The target was a bacterial RNA polymerase sigma factor.

Target sequence: MVTKEQFERELGSVIDPAFGYAVRLSGGNRVDAGDLLQEGVLAAYKGRETFTPGTNFKAWFFRILTNSLYRKVGKKQLDTVSIDADPEPYLYMQARDAGLSGNEDPAELLFDKIDGAEVLAALDGLPADFREVSSLYFTGEMSYDEIAETLDIPVGTVRSRLHRARKLLQVALWDVAVRRGLVEDVSHA

Starting minibinder: MLSELRKVFLRLYTFFNSNEKMSPEEQREILSAFKEYAESAKNEDEKFLVVINLEQFIRLFKRNALDSEEAEELLAELEDLKDKVREEFYSQ

In silico complex, binder last:
């Protein structure tokens, strides 16, 4: 059983990435994210005796945040939409035609050219299942195992969802890069 | 009491993921809001929220605003306030 002081230190160490995660869960709305975070902090404190010392505190706390959101909006409202096409080959063709071919990953080139705040905002446009895992990975700074524990899903599911989320982000960030004039759009007439 | 929490939190989120500098007027307003927030906290749950929110704000403030003597004075006042509330929280 953790002391109040130990619980304070554990929670304090994860609160920054937790707010970033709450913003993503709230669709970029910082006021809603703040309310979610304050509710989560209080719920975690009141339920602190359910935390098992020696286990992953970050995963335990982020699970409280995730569950709090899903109780408010219902998990079924966050179900994914089917994605028909793999966008990665399409992005490679655009990069090649824009002269960005070679050994470089198109997503890495875009990440280097695009502000981190815009990358985080692109997470908000992902379907819920992909947004959930990618938000935990990028803003929560969680390992695949920690994400699997937080969401109570197999680690293989985490890996496949992150792979898919990365492809969706590549498409979204390419559109941003075109609008910013960082690359030329050669994808259509 | 909870209205004080909302005032403080609303100001906190303006600096998240921001390189914006806090004006001296904003600094004084935020310190005043935190003082009201700390004063209004009367039970263990509320004092815990004060401590956690002060820790969060201090970290964000250090990232975004430490570039003047006035900002350093504000930080020192926030740290003192946090220590005071923590002492009250743990003395219960």
């Amino acid at each position: 059983m953790v002391t109040k002081e130990q619980f304070e230190r554990e929670l304090g160490s994860v609160i920054d990435p937790a707010f970033g995660y709450a913003v993503r869960l709230s669709g970029g709305n910082r006021v809603d994210a703040g309310d979610l975070l304050q509710e989560g902090v209080l719920a975690a404190y009141k339920g602190r005796e359910t935390f098992t010392p020696g286990t992953n505190f970050k995963a335990w706390f982020f699970r409280i945040l995730t569950n709090s959101l899903y109780r408010k909006v219902g998990k079924k409202q966050l179900d994914t939409v089917s994605i028909d096409a793999d966008p990665e080959p399409y992005l490679y063709m655009q990069a090649r035609d824009a002269g960005l071919s070679g050994n470089e990953d198109p997503a890495e080139l875009l990440f280097d050219k695009i502000d981190g705040a815009e990358v985080l905002a692109a997470l908000d446009g992902l379907p819920a299942d992909f947004r959930e895992v990618s938000s935990l990975y990028f803003t929560g700074e969680m390992s695949y195992d920690e994400i699997a524990e937080t969401l109570d899903i197999p680690v293989g599911t985490v890996r496949s969802r992150l792979h898919r989320a990365r492809k969706l982000l590549q498409v979204a960030l390419w559109d941003v890069a075109v609008r910013r004039g960082l690359v030329e759009d050669v994808s259509h007439a | 009491m909870l209205s004080e929490l909302r005032k403080v939190f609303l100001r906190l989120y303006t600096f998240f993921n921001s390189n914006e500098k806090m004006s001296p007027e904003e600094q004084r307003e935020i310190l005043s809001a935190f003082k009201e927030y700390a004063e209004s906290a009367k039970n263990e749950d509320e004092k815990f929220l004060v401590v956690i929110n002060l820790e969060q704000f201090i970290r964000l403030f250090k990232r975004n605003a430490l570039d003047s003597e006035e900002a350093e004075e504000l930080l020192a006042e926030l740290e003192d306030l946090k220590d005071k509330v923590r002492e009250e929280f743990y003395s219960q």

Every structure and binding outcome here was computed, not measured.

## Design 1: F89V/Y90K

In binder helix 4, F89 lay against target K4 and Y45, while Y90 touched K4 and E5 and hydrogen-bonded to E8. When F89V/Y90K was introduced into the working design (initially the starting sequence), predicted binding fell sharply. No reliable pose emerged. Losing two neighboring rings probably removed too much packing, and lysine may have repelled target K4.

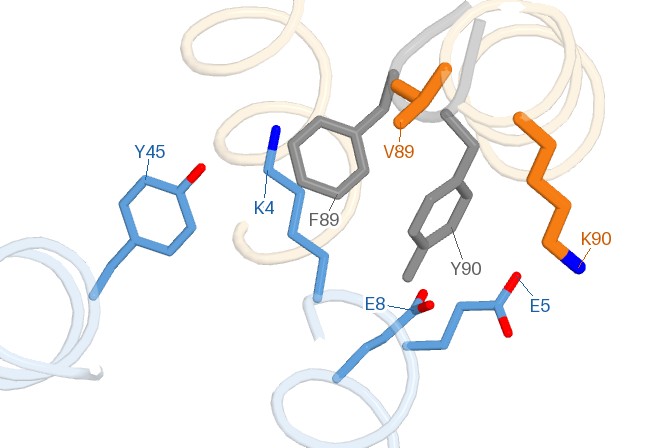
Y90K and F89V near target K4, E5, E8 and Y45, with old side chains gray, new ones orange and target residues blue. Only one of the repeated predictions is pictured each time, with dashes for its possible hydrogen bonds; the text follows the consensus of the predictions, so the two can differ.

## Design 2: R6A/F9S/L49F

In binder helix 1, R6 formed a salt bridge with target D35, and F9 touched G34 and Q38. L49, in helix 3, met target V41 and L42. The variant's predicted affinity was far lower than the working design's. Its placement was uncertain. The lost charge pair, lost ring or extra bulk at 49 could each have contributed.

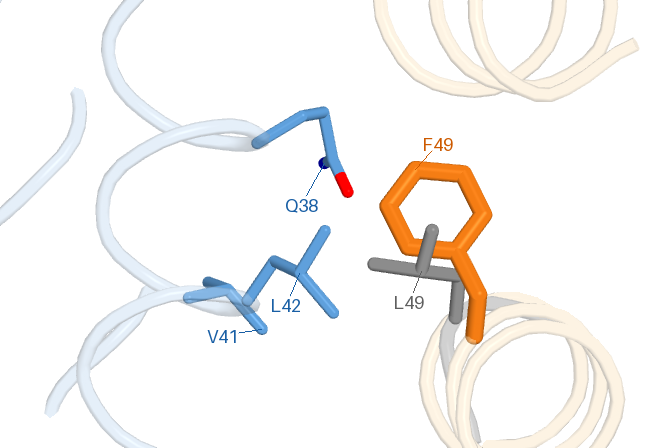
L49F beside target Q38, V41 and L42.

## Design 3: F16W/F48N/Q56S

Binder F16, in helix 1, had no consistent contact. In helix 3, F48 nestled among target F7, E8, L11, V41 and Y45, and Q56 touched I15. Think of this set as a large downgrade to predicted binding. No convincing complex formed. F48N was the likeliest cause, since a small polar amide poorly replaces a ring on a mostly hydrophobic surface.

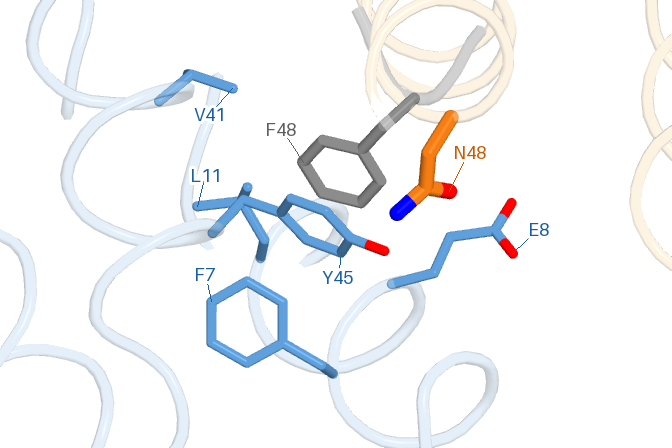
F48N, overlaid on the earlier pose, with target F7, E8, L11, V41 and Y45.

## Design 4: T14Q/F48Y

Binder T14, in helix 1, made no lasting contact, whereas F48 occupied the patch around target L11 and V41. Applied to this binder, the pair was predicted to be highly detrimental. The pose was unresolved. The patch may have had no room or partner for tyrosine's hydroxyl, although T14Q could not be excluded.

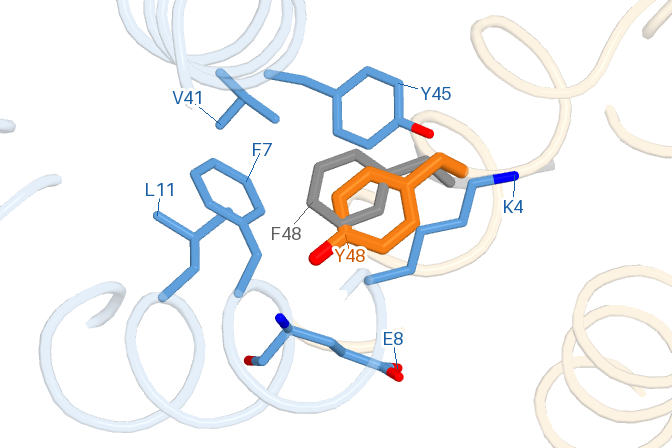
F48Y among target K4, F7, E8, L11, V41 and Y45.

## Design 5: N17M/E44V

Binder N17, in helix 1, grazed target R30. E44, in helix 3, bridged target K4 and R48, and both hydrogen-bonded to and rested on Y45. As modeled, these substitutions appeared to impair binding severely. No dependable pose remained, plausibly because valine offered neither a charge nor a hydrogen-bond acceptor.

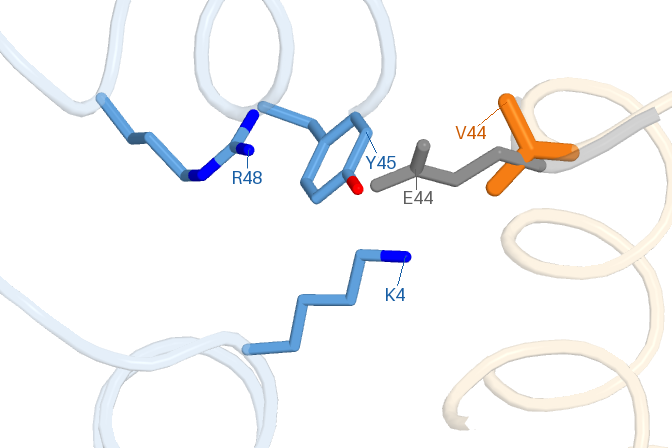
E44V near target K4, Y45 and R48.

## Design 6: L10I/E44M

Binder L10, in helix 1, brushed target V31, while E44 held K4, Y45 and R48. When L10I/E44M was introduced, predicted binding dropped steeply. The binder could not be placed with confidence. Methionine has reach but no charge, suggesting that length alone was insufficient at 44.

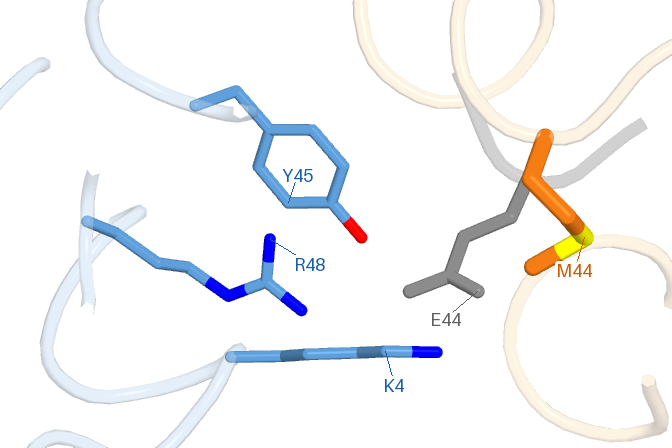
E44M near target K4, Y45 and R48.

## Design 7: L10E/Y13D/I52M

Binder L10 skimmed target V31, Y13 in helix 1 leaned on R30, and I52 in helix 3 touched L11, I15 and V41. This variant's predicted affinity was higher, and it became the working design.

E10 packed against target V31, and D13 added a salt bridge to R30. M52 kept target L11 and V41 but lost I15. Binder F9 shifted from target Q38 to V31, while binder L49 and N53 settled against Q38. The charge pair or methionine's flexible fit may have helped, but neither was tested alone.

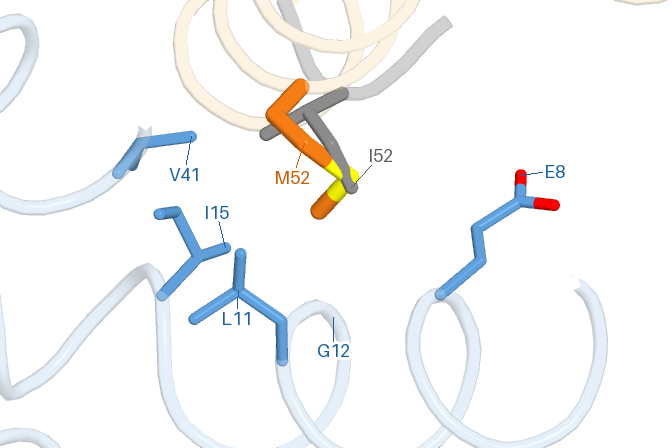
I52M with target E8, L11, G12, I15 and V41.

## Design 8: R6I/E44D/R63L

Binder R6 now paired with target D32 and D35, E44 with K4 and R48, and R63 in helix 3 with D16. Think of this trio as a major downgrade to computed binding. No trustworthy pose was found. Removing two arginines and shortening the acid probably disrupted charge pairing across the interface.

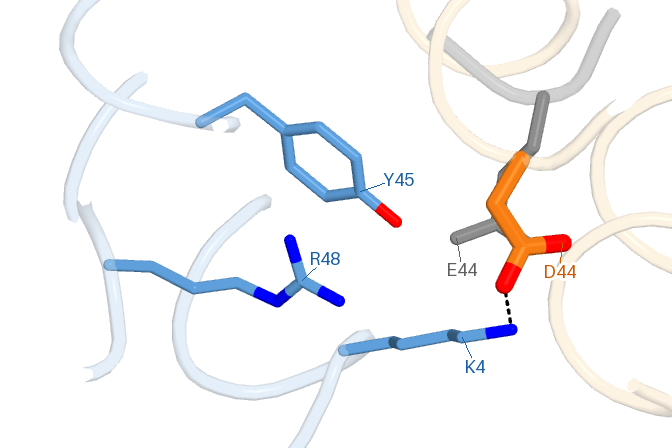
E44D near target K4, Y45 and R48.

## Design 9: Q56P/R59K/F89V

In binder helix 3, Q56 touched target I15, F19 and L37, and R59 hydrogen-bonded to the G12 backbone. F89 met target K4 and Y45. Applied together, the substitutions were predicted to be roughly neutral, and were not kept.

P56 and K59 made no persistent contacts, and V89 formed a backbone hydrogen bond to target K4. Binder V51 and M52 gained packing on target E8, perhaps compensating. Tolerance of V89 pointed toward Y90K as the problem in design 1, though the backgrounds differed.

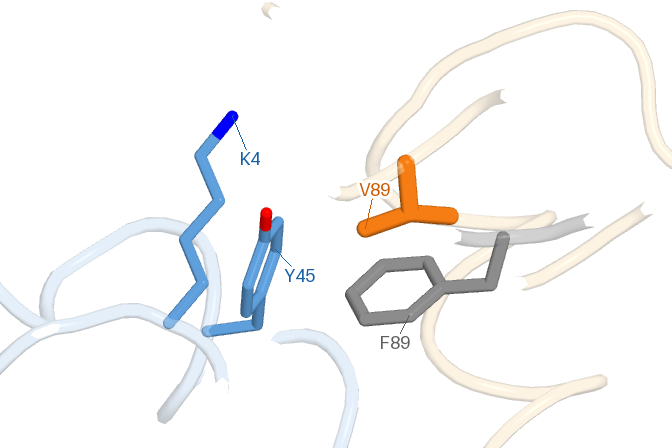
F89V beside target K4 and Y45.

## Design 10: E44D/N53D

Binder E44 engaged target K4, Y45 and R48, and N53 in helix 3 rested on Q38. In the model, this pair appeared to impair binding. D53 hydrogen-bonded to target Q38, but D44 retained only the K4 salt bridge. Aspartate, one methylene shorter, probably could not span all three partners.

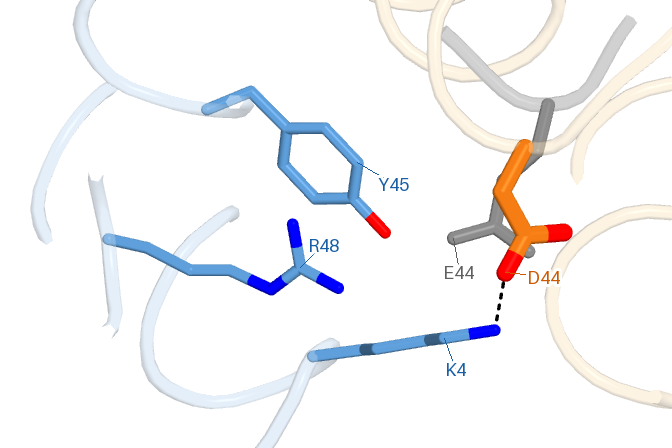
E44D with target K4, Y45 and R48.

## Design 11: E10D/R63I/Y90F

Binder E10 touched target V31, R63 paired with D16, and Y90 lay on K4, E5 and E8, hydrogen-bonding to the last. When these substitutions were introduced, predicted binding declined. D10 and I63 lost their contacts, and F90, lacking the hydroxyl, kept only target K4 and E5. Any of these losses could have mattered.

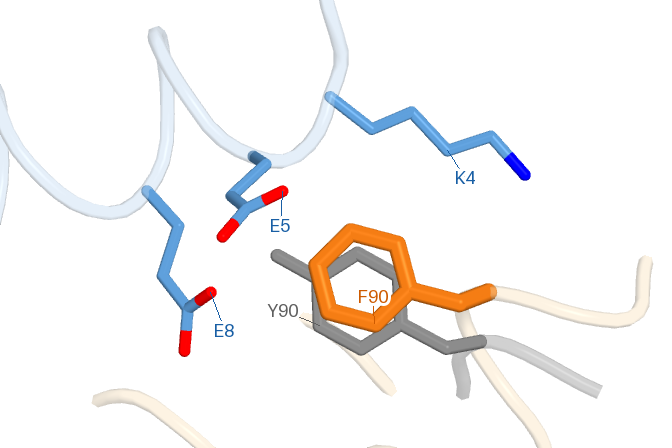
Y90F beside target K4, E5 and E8.

## Design 12: E44I/F48N

Binder E44 tied together target K4, Y45 and R48, one helical turn from F48 on the hydrophobic patch. The variant's computed affinity was much lower. It had no credible pose, probably because a nonpolar residue now faced charges and a polar one faced hydrocarbon.

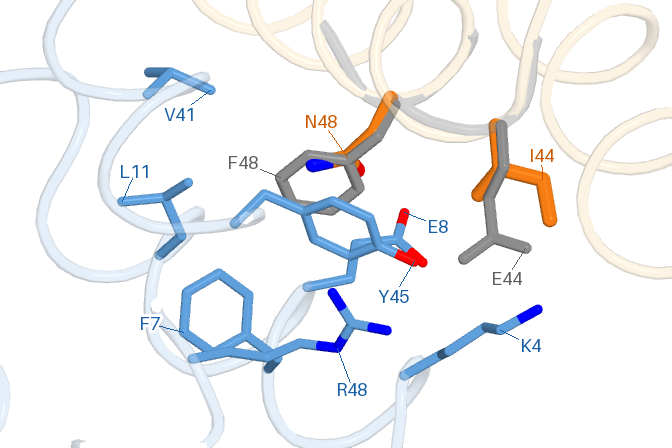
F48N and E44I, overlaid on the earlier pose, with target K4, F7, E8, L11, V41, Y45 and R48.

## Design 13: L5S/F89H

Binder L5, in helix 1, just reached target Q38, and F89 covered K4 and Y45. Think of the pair as a downgrade to predicted binding. S5 hydrogen-bonded to target Q38 and H89 to Y45, but binder E44 lost its R48 salt bridge and Y45 packing. The new bonds apparently did not offset that disturbance.

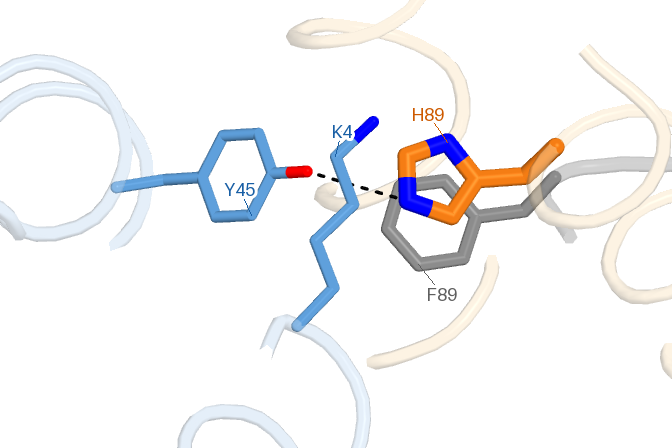
H89 replacing F89 beside target K4 and Y45.

## Design 14: L2H/V51I

Binder L2, in the N-terminal loop, touched target Q38, and V51 in helix 3 barely reached E8. Applied to this binder, L2H/V51I was predicted to be beneficial, and it became the working design.

H2 had no stable contact, but binder M1 now lay on target G34 and D35, with a backbone hydrogen bond to D35. I51, larger by one carbon, packed against target E8. Either the repositioned terminus or the fuller packing could have explained the gain.

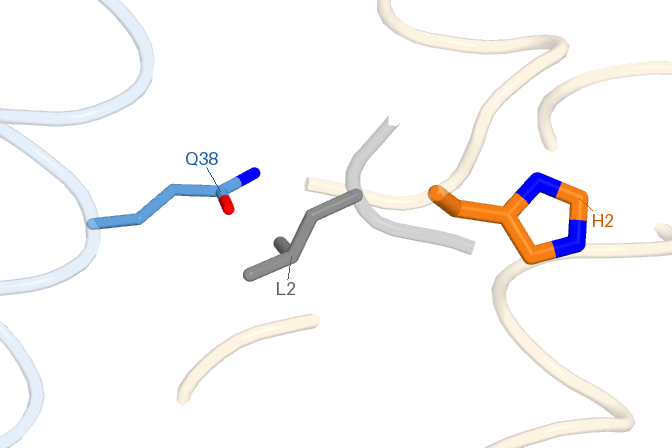
L2H near target Q38.

## Design 15: E10L/D13R/F89L

Binder E10 rested on target V31, D13 paired with R30, and F89 met K4 and Y45. As modeled, the combination appeared to weaken binding. L10 still touched target V31, R13 moved to F19, and L89 only skimmed its partners. Binder M1 also lost its contacts, so the cost may have been spread over several sites.

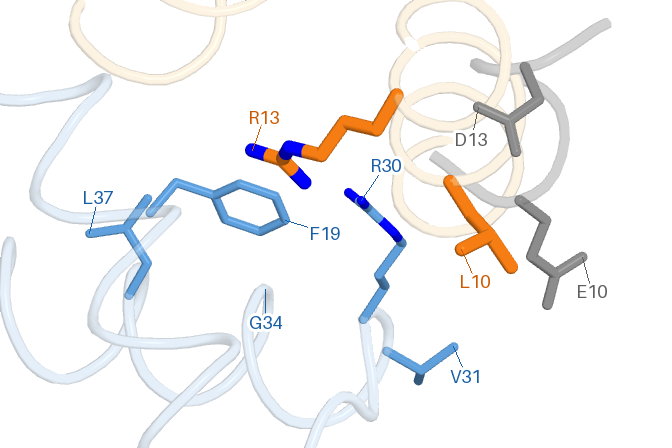
D13R and E10L, with the old binder overlaid on the new pose, near target F19, R30, V31, G34 and L37.

## Design 16: D13R/N53S

Binder D13 paired with target R30, and N53 both touched and hydrogen-bonded to Q38. When D13R/N53S was introduced, predicted binding held about steady, and the working design stayed unchanged. R13 grazed target R30, S53 kept the Q38 bond, and binder Y37 added another. The salt bridge at 13 therefore seemed dispensable here.

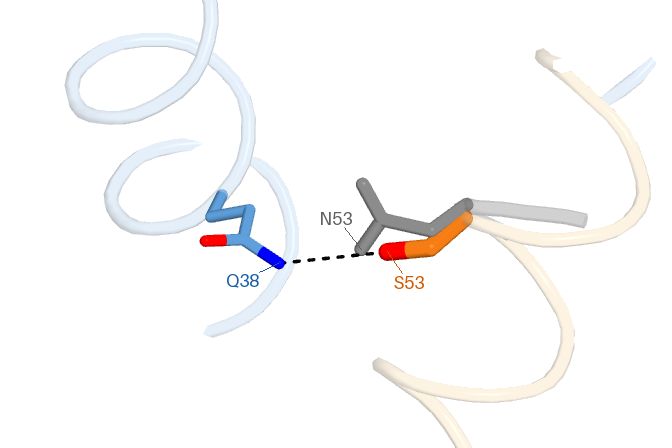
N53S beside target Q38.

## What the predictions favor

Design 14 was best overall, carrying L2H/L10E/Y13D/V51I/I52M, with a confidently modeled interface and far better predicted binding than the start.

Final sequence: MHSELRKVFERLDTFFNSNEKMSPEEQREILSAFKEYAESAKNEDEKFLVIMNLEQFIRLFKRNALDSEEAEELLAELEDLKDKVREEFYSQ

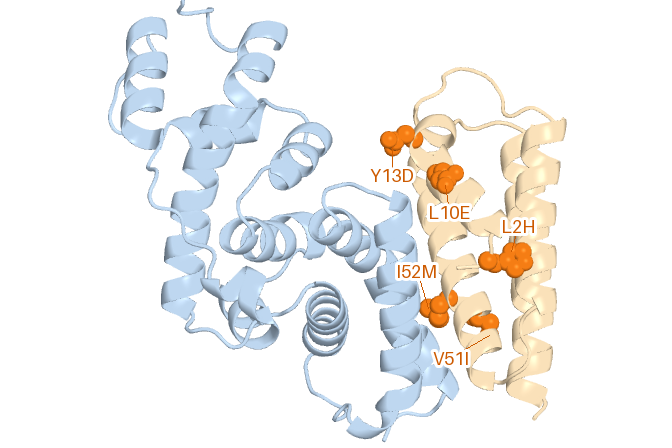
The final complex, with the target pale blue, the binder pale orange and substituted side chains as orange spheres.

The predictions favored glutamate at binder position 44, long enough to reach target K4, Y45 and R48, and phenylalanine at 48 on the patch around target F7, L11 and V41. Every design altering either fared worse, though always with other substitutions present. Hydrophobic L49, I51 and M52 completed the binder's core.

Around it, the predictions supported binder arginines at 6 and 63 facing target D35 and D16, and tyrosine at 90 bonding to target E8. Binder positions 13, 53, 56 and 59 looked more forgiving, and 89 tolerated valine in one setting. The main things to avoid were shortening or neutralizing binder E44, adding polarity at 48, and removing several peripheral charge pairs at once.